Side-chain replacements in a minibinder against an NlpC/P60 family protein

The surface covered by the binder, on an NlpC/P60 family protein from Microbacteriaceae, consisted largely of loops, with aromatic and other nonpolar side chains bordered by charged ones. All structures and outcomes were computed, with effects on binding predicted from modelled interfaces rather than measured.

Target sequence: MEVDDAVLPADARDGYETISAAEIRRAQQRAAFAAYSGPSARDFLANPPYPSFSLDQVVQVALQYQGVPYVYGGGTPAGFDCSGFTMFVYAQFGVALPHSSRAQGAGGIPISRADARPGDIVAMDRGGHVGIYLGNNTMVHAPMPGRVVEIEAIWDPNAWFVRYGA

Starting binder, 82 residues: SEELKKAIMKKLGLEDDEEKFDDLRDQFRFFLRHAKKESPDISNEEAFKRFVEMMEPERLREDLEEMMEEFGVESLVEVFLE

Predicted complex (target, then binder):
Amino acid sequence: MEVDDAVLPADARDGYETISAAEIRRAQQRAAFAAYSGPSARDFLANPPYPSFSLDQVVQVALQYQGVPYVYGGGTPAGFDCSGFTMFVYAQFGVALPHSSRAQGAGGIPISRADARPGDIVAMDRGGHVGIYLGNNTMVHAPMPGRVVEIEAIWDPNAWFVRYGA
Amino acid sequence: SEELKKAIMKKLGLEDDEEKFDDLRDQFRFFLRHAKKESPDISNEEAFKRFVEMMEPERLREDLEEMMEEFGVESLVEVFLE
Repeated sequence: MEVDDAVLPADARDGYETISAAEIRRAQQRAAFAAYSGPSARDFLANPPYPSFSLDQVVQVALQYQGVPYVYGGGTPAGFDCSGFTMFVYAQFGVALPHSSRAQGAGGIPISRADARPGDIVAMDRGGHVGIYLGNNTMVHAPMPGRVVEIEAIWDPNAWFVRYGA
Repeated sequence: SEELKKAIMKKLGLEDDEEKFDDLRDQFRFFLRHAKKESPDISNEEAFKRFVEMMEPERLREDLEEMMEEFGVESLVEVFLE
């Protein structure tokens, strides 16, 4: 039986080490993904489960990986970095993305913010970070060590959008 | 310090891959921005220690920890933020 999050010690307690509910959730999710043995992006590119490209389906697929831990250099549900996450999702549609946020942000077709659609790649931090746009200034991404694939507001005013696929 | 940057890259197995090293530095810059948003007075060195502590995979975390001991946290931060 899982312990109710409401009984966990508050972070502000003196001299007592605490584990937030978010940290516990991340640890549980990492354990669930640790033994991934399914297809890699390379496997998907050879035999895409989604034969037609659709930005709406990119979003639906991307959201299935919420909770996968951030792992530097990771490109599978065992752990993703930012460009590994986008690469893995797009490969399922037969679209090859480089495992490099700078290369992803520099590639594709540049799209204005006004024309950007959910499913487009959003790049930020001068090309140092990428995610999958969800509309309304939000994205799903693999953010940083200690966190998981999650939905977050786009905080970089200089973020830009690129389109891949058909 | 270019000599220190080369030493770091060599320890990480990235001697000839500046793009991959720049990618790692970008991840720290991203982490640092969020750390300062939550704790505006956090030093760059403390943020770097937390970045390394939370780093996965374990081998990379261990290499960075060894470099913090060998070169000092302040020196690593300078190279990562340069």

The binder's second helix initially lay along this surface, reaching from the target's Tyr72 to its Met144 and Trp155. Each variant was built on, and compared with, the best design so far, called the incumbent.

Replacing binder proline 57 with glutamine ranked better and was kept. The loop proline had only grazed the target's Val71 and Tyr72. Glutamine packed against both and hydrogen-bonded to the Tyr72 backbone, plausibly offsetting a backbone bond lost by binder Glu56.

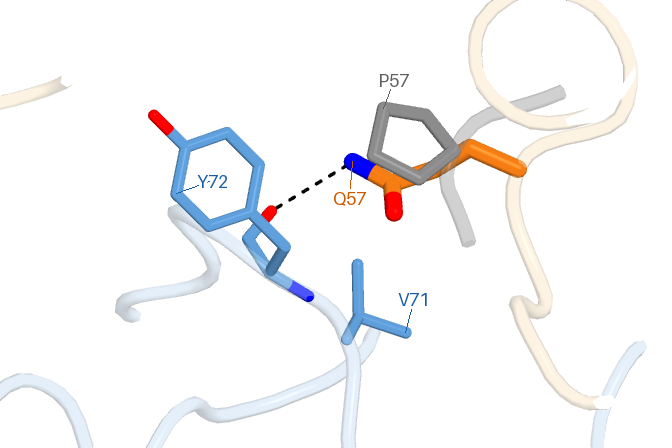
Proline 57 to glutamine beside target Val71 and Tyr72, with the old side chain gray, the new one orange and target residues blue. Throughout, dashed lines are the polar contacts of just the one model drawn; only those that persist from model to model count as bonds in the text.

Changing lysine 37 to arginine also ranked better, giving a new incumbent. At this second-helix position, lysine had scarcely reached the target's Trp155, whereas arginine packed against it. A flat, charged guanidinium group suits an aromatic face, which may explain the gain.

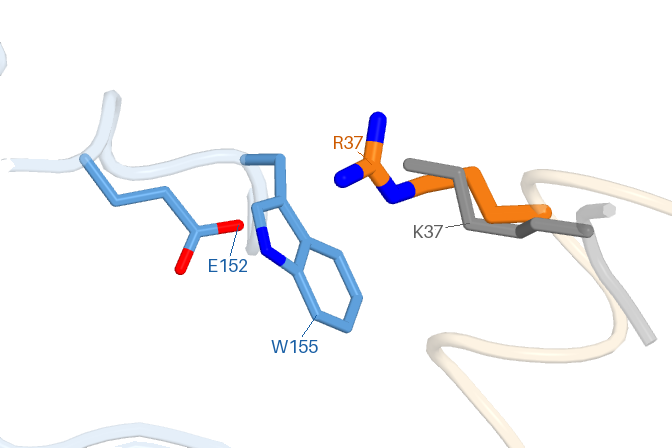
Lysine 37 to arginine, with target Glu152 and Trp155.

The variant taking leucine 14 to alanine ranked worse and was dropped. This loop leucine had merely brushed the target's Tyr72, and alanine kept no steady contact. So small a loss explained little; leucine may also have supported the binder's fold.

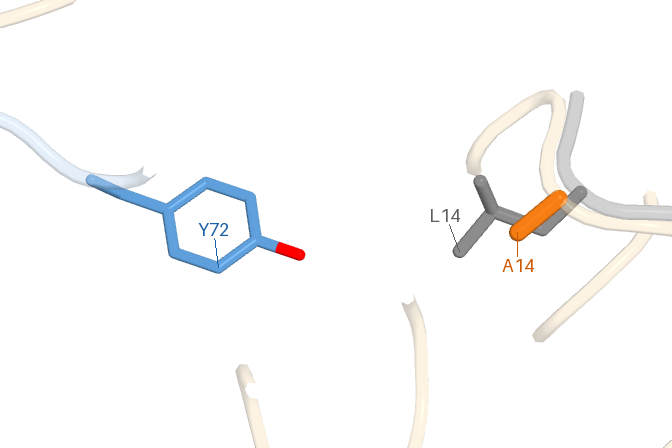
Leucine 14 to alanine, near target Tyr72.

Glutamate 56 to tyrosine ranked worse and was discarded. The loop glutamate had rested on the target's Pro69 and Val71. Tyrosine packed against target Gln29, Arg30, Phe33 and Val71 and bonded to the Gln29 backbone, but binder Met54 lost its backbone bond to target Gly146. The added contacts perhaps failed to repay that disturbance and the lost charge.

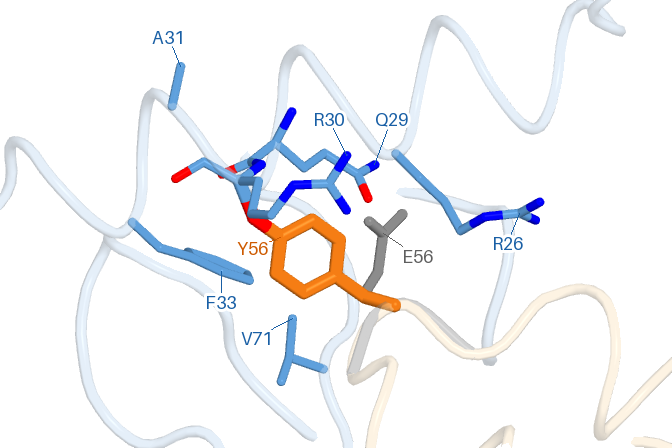
Glutamate 56 to tyrosine, with the old binder laid onto the new pose, near target Gln29, Arg30, Phe33 and Val71.

Pairing glutamate 56 to glutamine with glutamine 57 to arginine ranked far worse, leaving the incumbent in place. Both residues still touched target Val71, and Arg57 retained the Tyr72 backbone bond, but packing on target Pro69 and Tyr70 was lost, as was the Gly146 bond. The loop had also become more positive, possibly a liability near the target's Arg30.

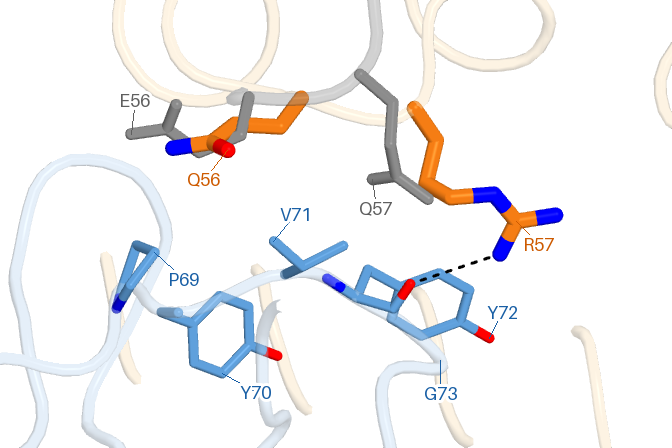
Glutamate 56 to glutamine and glutamine 57 to arginine, with target Pro69, Val71 and Tyr72.

Arginine 37 to lysine, together with leucine 60 to phenylalanine, ranked far worse and was rejected. The original residues had packed on target Trp155 and Tyr72, respectively; the variant could not be placed with confidence. Since an earlier incumbent had tolerated Lys37, the likelier cause was a ring too bulky for this fourth-helix position.

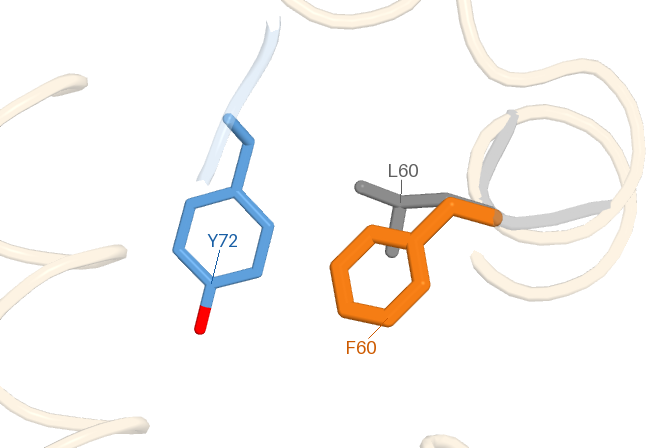
Leucine 60 to phenylalanine beside target Tyr72, with the variant laid onto the earlier design's pose.

With arginine 29 changed to glycine and phenylalanine 30 to tyrosine, the design ranked better, and both were carried forward. Glycine removed a positive charge from near the target's Arg102. Tyr30 retained much of phenylalanine's packing, against target Met124, Asp125, His129, Met144 and Trp155, and added a hydrogen bond to Trp155. Either reduced repulsion or the new bond could have helped.

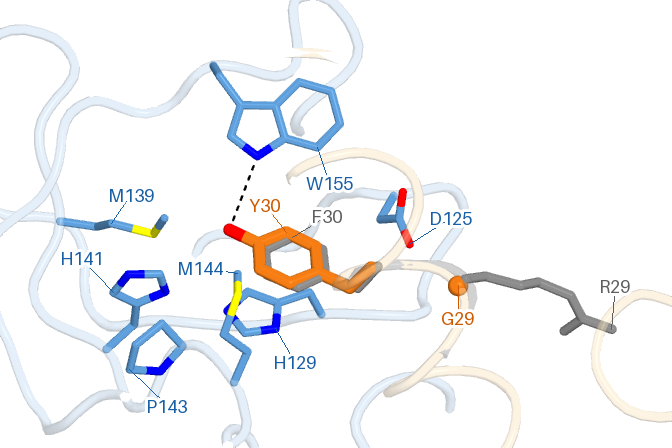
Phenylalanine 30 to tyrosine and arginine 29 to glycine, with target Asp125, His129, Met144 and Trp155.

On its own, glutamate 56 to glutamine ranked worse and was not retained. Both side chains packed on target Val71, so the contacts offered no explanation. Their similar shapes pointed to charge, since glutamate had formed a salt bridge with target Arg30 in the starting model.

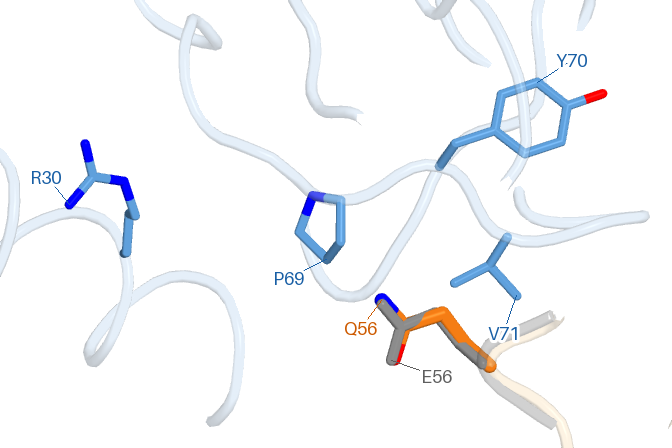
Glutamate 56 to glutamine, with target Arg30, Pro69 and Val71.

The replacement of tyrosine 30 with glycine ranked far worse, and tyrosine stayed. No reliable binding arrangement emerged without the ring that had sat among the target's His129, Met144 and Trp155. Glycine presumably left that pocket empty and may have loosened the helix.

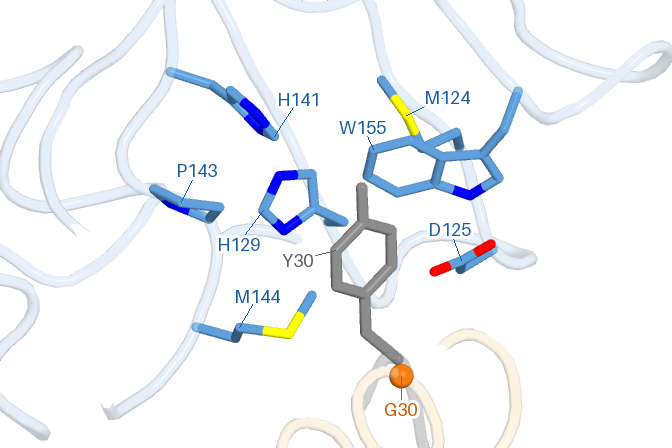
Tyrosine 30 to glycine, with target Met124, His129, Met144 and Trp155.

A variant combining phenylalanine 51 to lysine and glutamate 56 to asparagine ranked far worse and was set aside. Phe51, in the third helix, had packed on target Pro145, and Glu56 on target Val71; afterwards the binder's placement was uncertain. Losing the nonpolar ring, the negative charge or both could have been responsible.

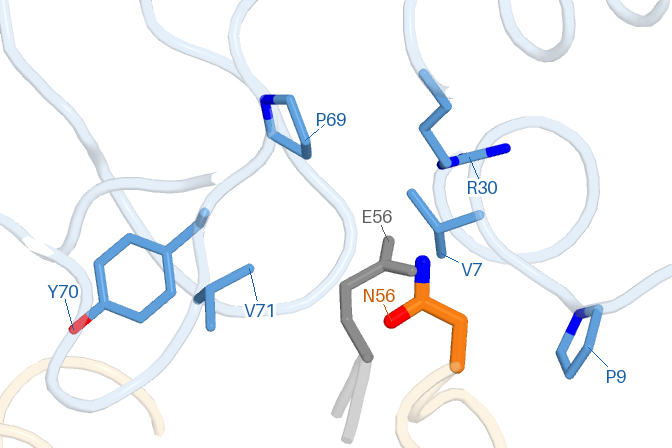
Glutamate 56 to asparagine near target Arg30 and Val71, with the variant laid onto the earlier design's pose.

Tyrosine 30 to glutamine with arginine 37 to glutamate likewise ranked far worse, so the incumbent stood. Both original residues had touched the target's Trp155, and without them the model gave no trustworthy orientation. Glutamine lacks a ring and glutamate is poorly suited to an aromatic face, although their effects could not be separated.

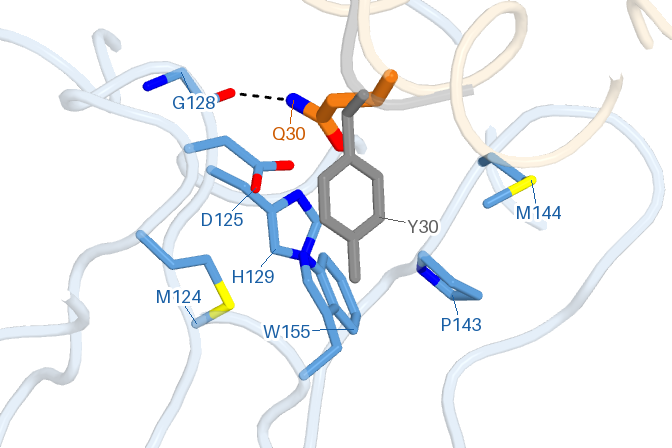
Tyrosine 30 to glutamine, with target His129, Met144 and Trp155.

Changing tyrosine 30 to methionine and phenylalanine 51 to aspartate ranked far worse, and neither was kept. Methionine still met target Asp125, His129 and Trp155 but lost Met124, Met144 and the hydrogen bond. Aspartate only skimmed target Pro145. The binder shifted and its Lys20 left target Tyr72, suggesting that one or both rings had held it in register.

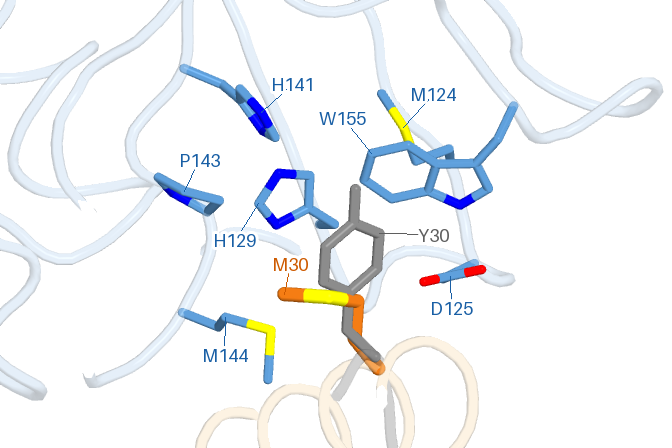
Tyrosine 30 to methionine, with target Met124, His129, Met144 and Trp155.

Aspartate 23 to asparagine, accompanied by glutamine 27 to alanine, ranked better and became the incumbent. In the second helix, aspartate had made only glancing contacts, whereas asparagine hydrogen-bonded to the backbone of target His99. Alanine gave up glutamine's bonds to target Tyr70 and Asp81. Removing a negative charge near Asp81 may have helped, or the smaller residue may have let the helix settle.

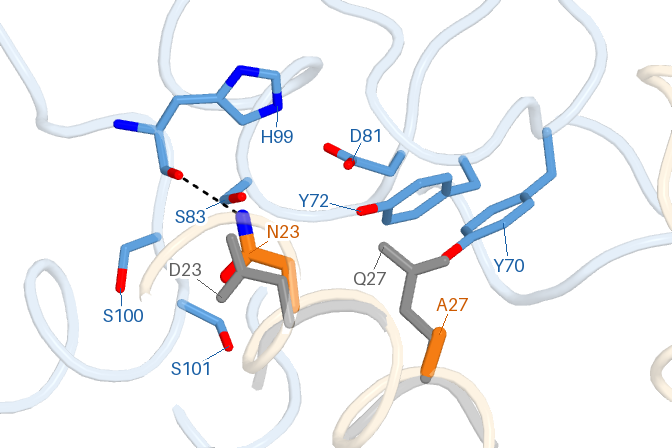
Glutamine 27 to alanine and aspartate 23 to asparagine, with target Tyr70, Asp81 and His99.

The ranking was essentially unchanged by histidine 34 to valine with arginine 59 to threonine, and the incumbent remained. Valine, in the second helix, preserved histidine's packing on target Met144 and also reached Trp155. Neither residue at binder position 59 engaged the target consistently.

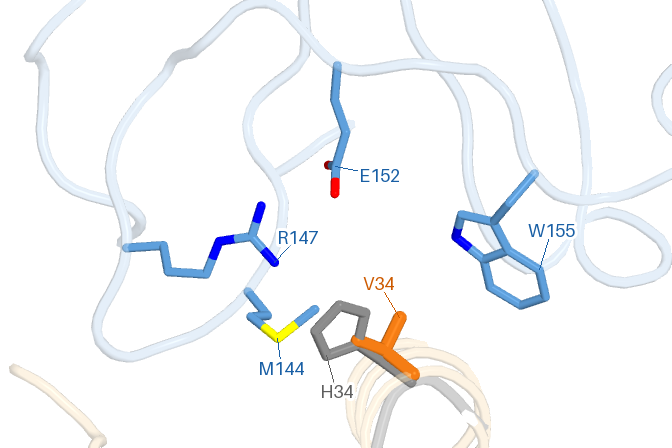
Histidine 34 to valine from the paired variant, with target Met144 and Trp155.

Histidine 34 to valine alone also ranked level with the incumbent and was not adopted. Valine again added target Trp155 to the Met144 contact, and binder Arg33 gained a salt bridge with target Asp156. These additions brought no evident predicted benefit.

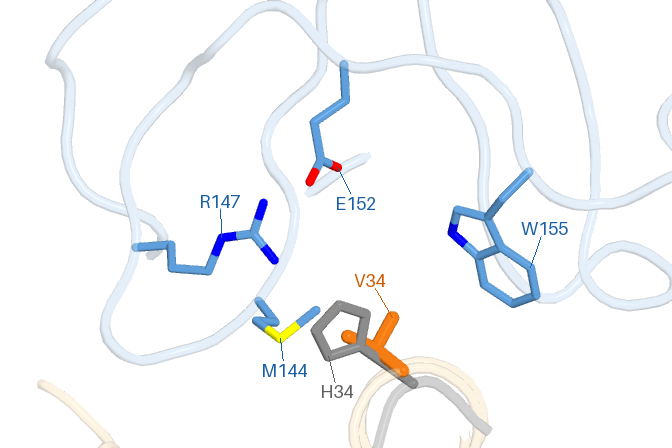
Histidine 34 to valine alone, with target Met144 and Trp155.

Aspartate 26 to glutamate plus phenylalanine 31 to histidine ranked far worse and was abandoned. Glutamate preserved the salt bridge to target Arg102 and added a bond to Ser101, but histidine largely lost phenylalanine's packing on target Met144. Binder Tyr30 also lost its packing on Met124 and its bond to Asp125. The longer acid or the more polar ring may have unseated the second helix.

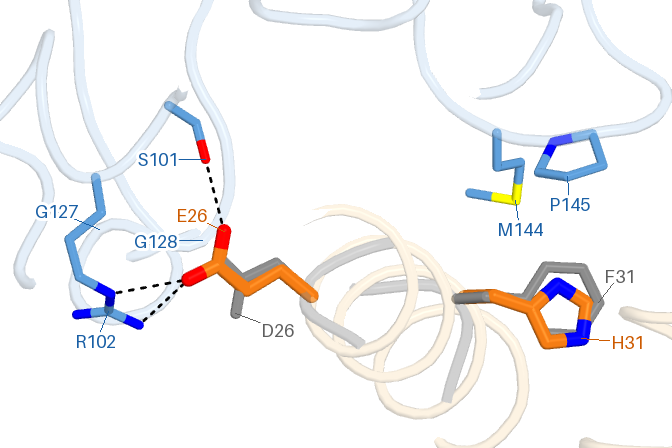
Aspartate 26 to glutamate and phenylalanine 31 to histidine, with target Ser101, Arg102 and Met144.

The best design overall carried Asn23, Ala27, Gly29, Tyr30, Arg37 and Gln57. It ranked far better than the starting binder, and its interface was predicted with confidence.

Final binder: SEELKKAIMKKLGLEDDEEKFDNLRDAFGYFLRHAKRESPDISNEEAFKRFVEMMEQERLREDLEEMMEEFGVESLVEVFLE

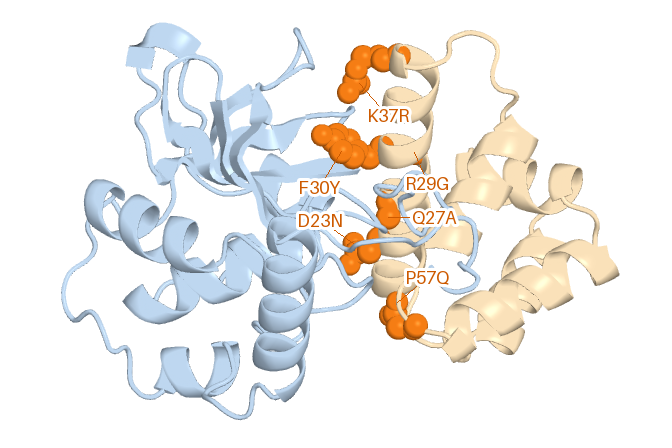
The whole final complex, with the target pale blue, the binder pale orange and side chains that differ from the start as orange spheres.

Taken together, the predictions favored an aromatic residue at binder position 30, among the target's His129, Met144 and Trp155, with Arg37 also against Trp155. Along the target's Val71 and Tyr72, they favored an acidic Glu56, a hydrogen-bonding Gln57 and an aliphatic Leu60, with Leu14 retained nearby. Evidence from paired replacements, and therefore less certain, supported nonpolar rings at binder positions 31 and 51 against target Met144 and Pro145, a short acid at 26 facing target Arg102, a neutral amide at 23, and small uncharged residues at 27 and 29. Position 34 accepted either histidine or valine. The predictions weighed against removing the ring at 30, neutralizing 56, enlarging 60, or putting charge at 51, and extra contacts alone did not ensure a better ranking.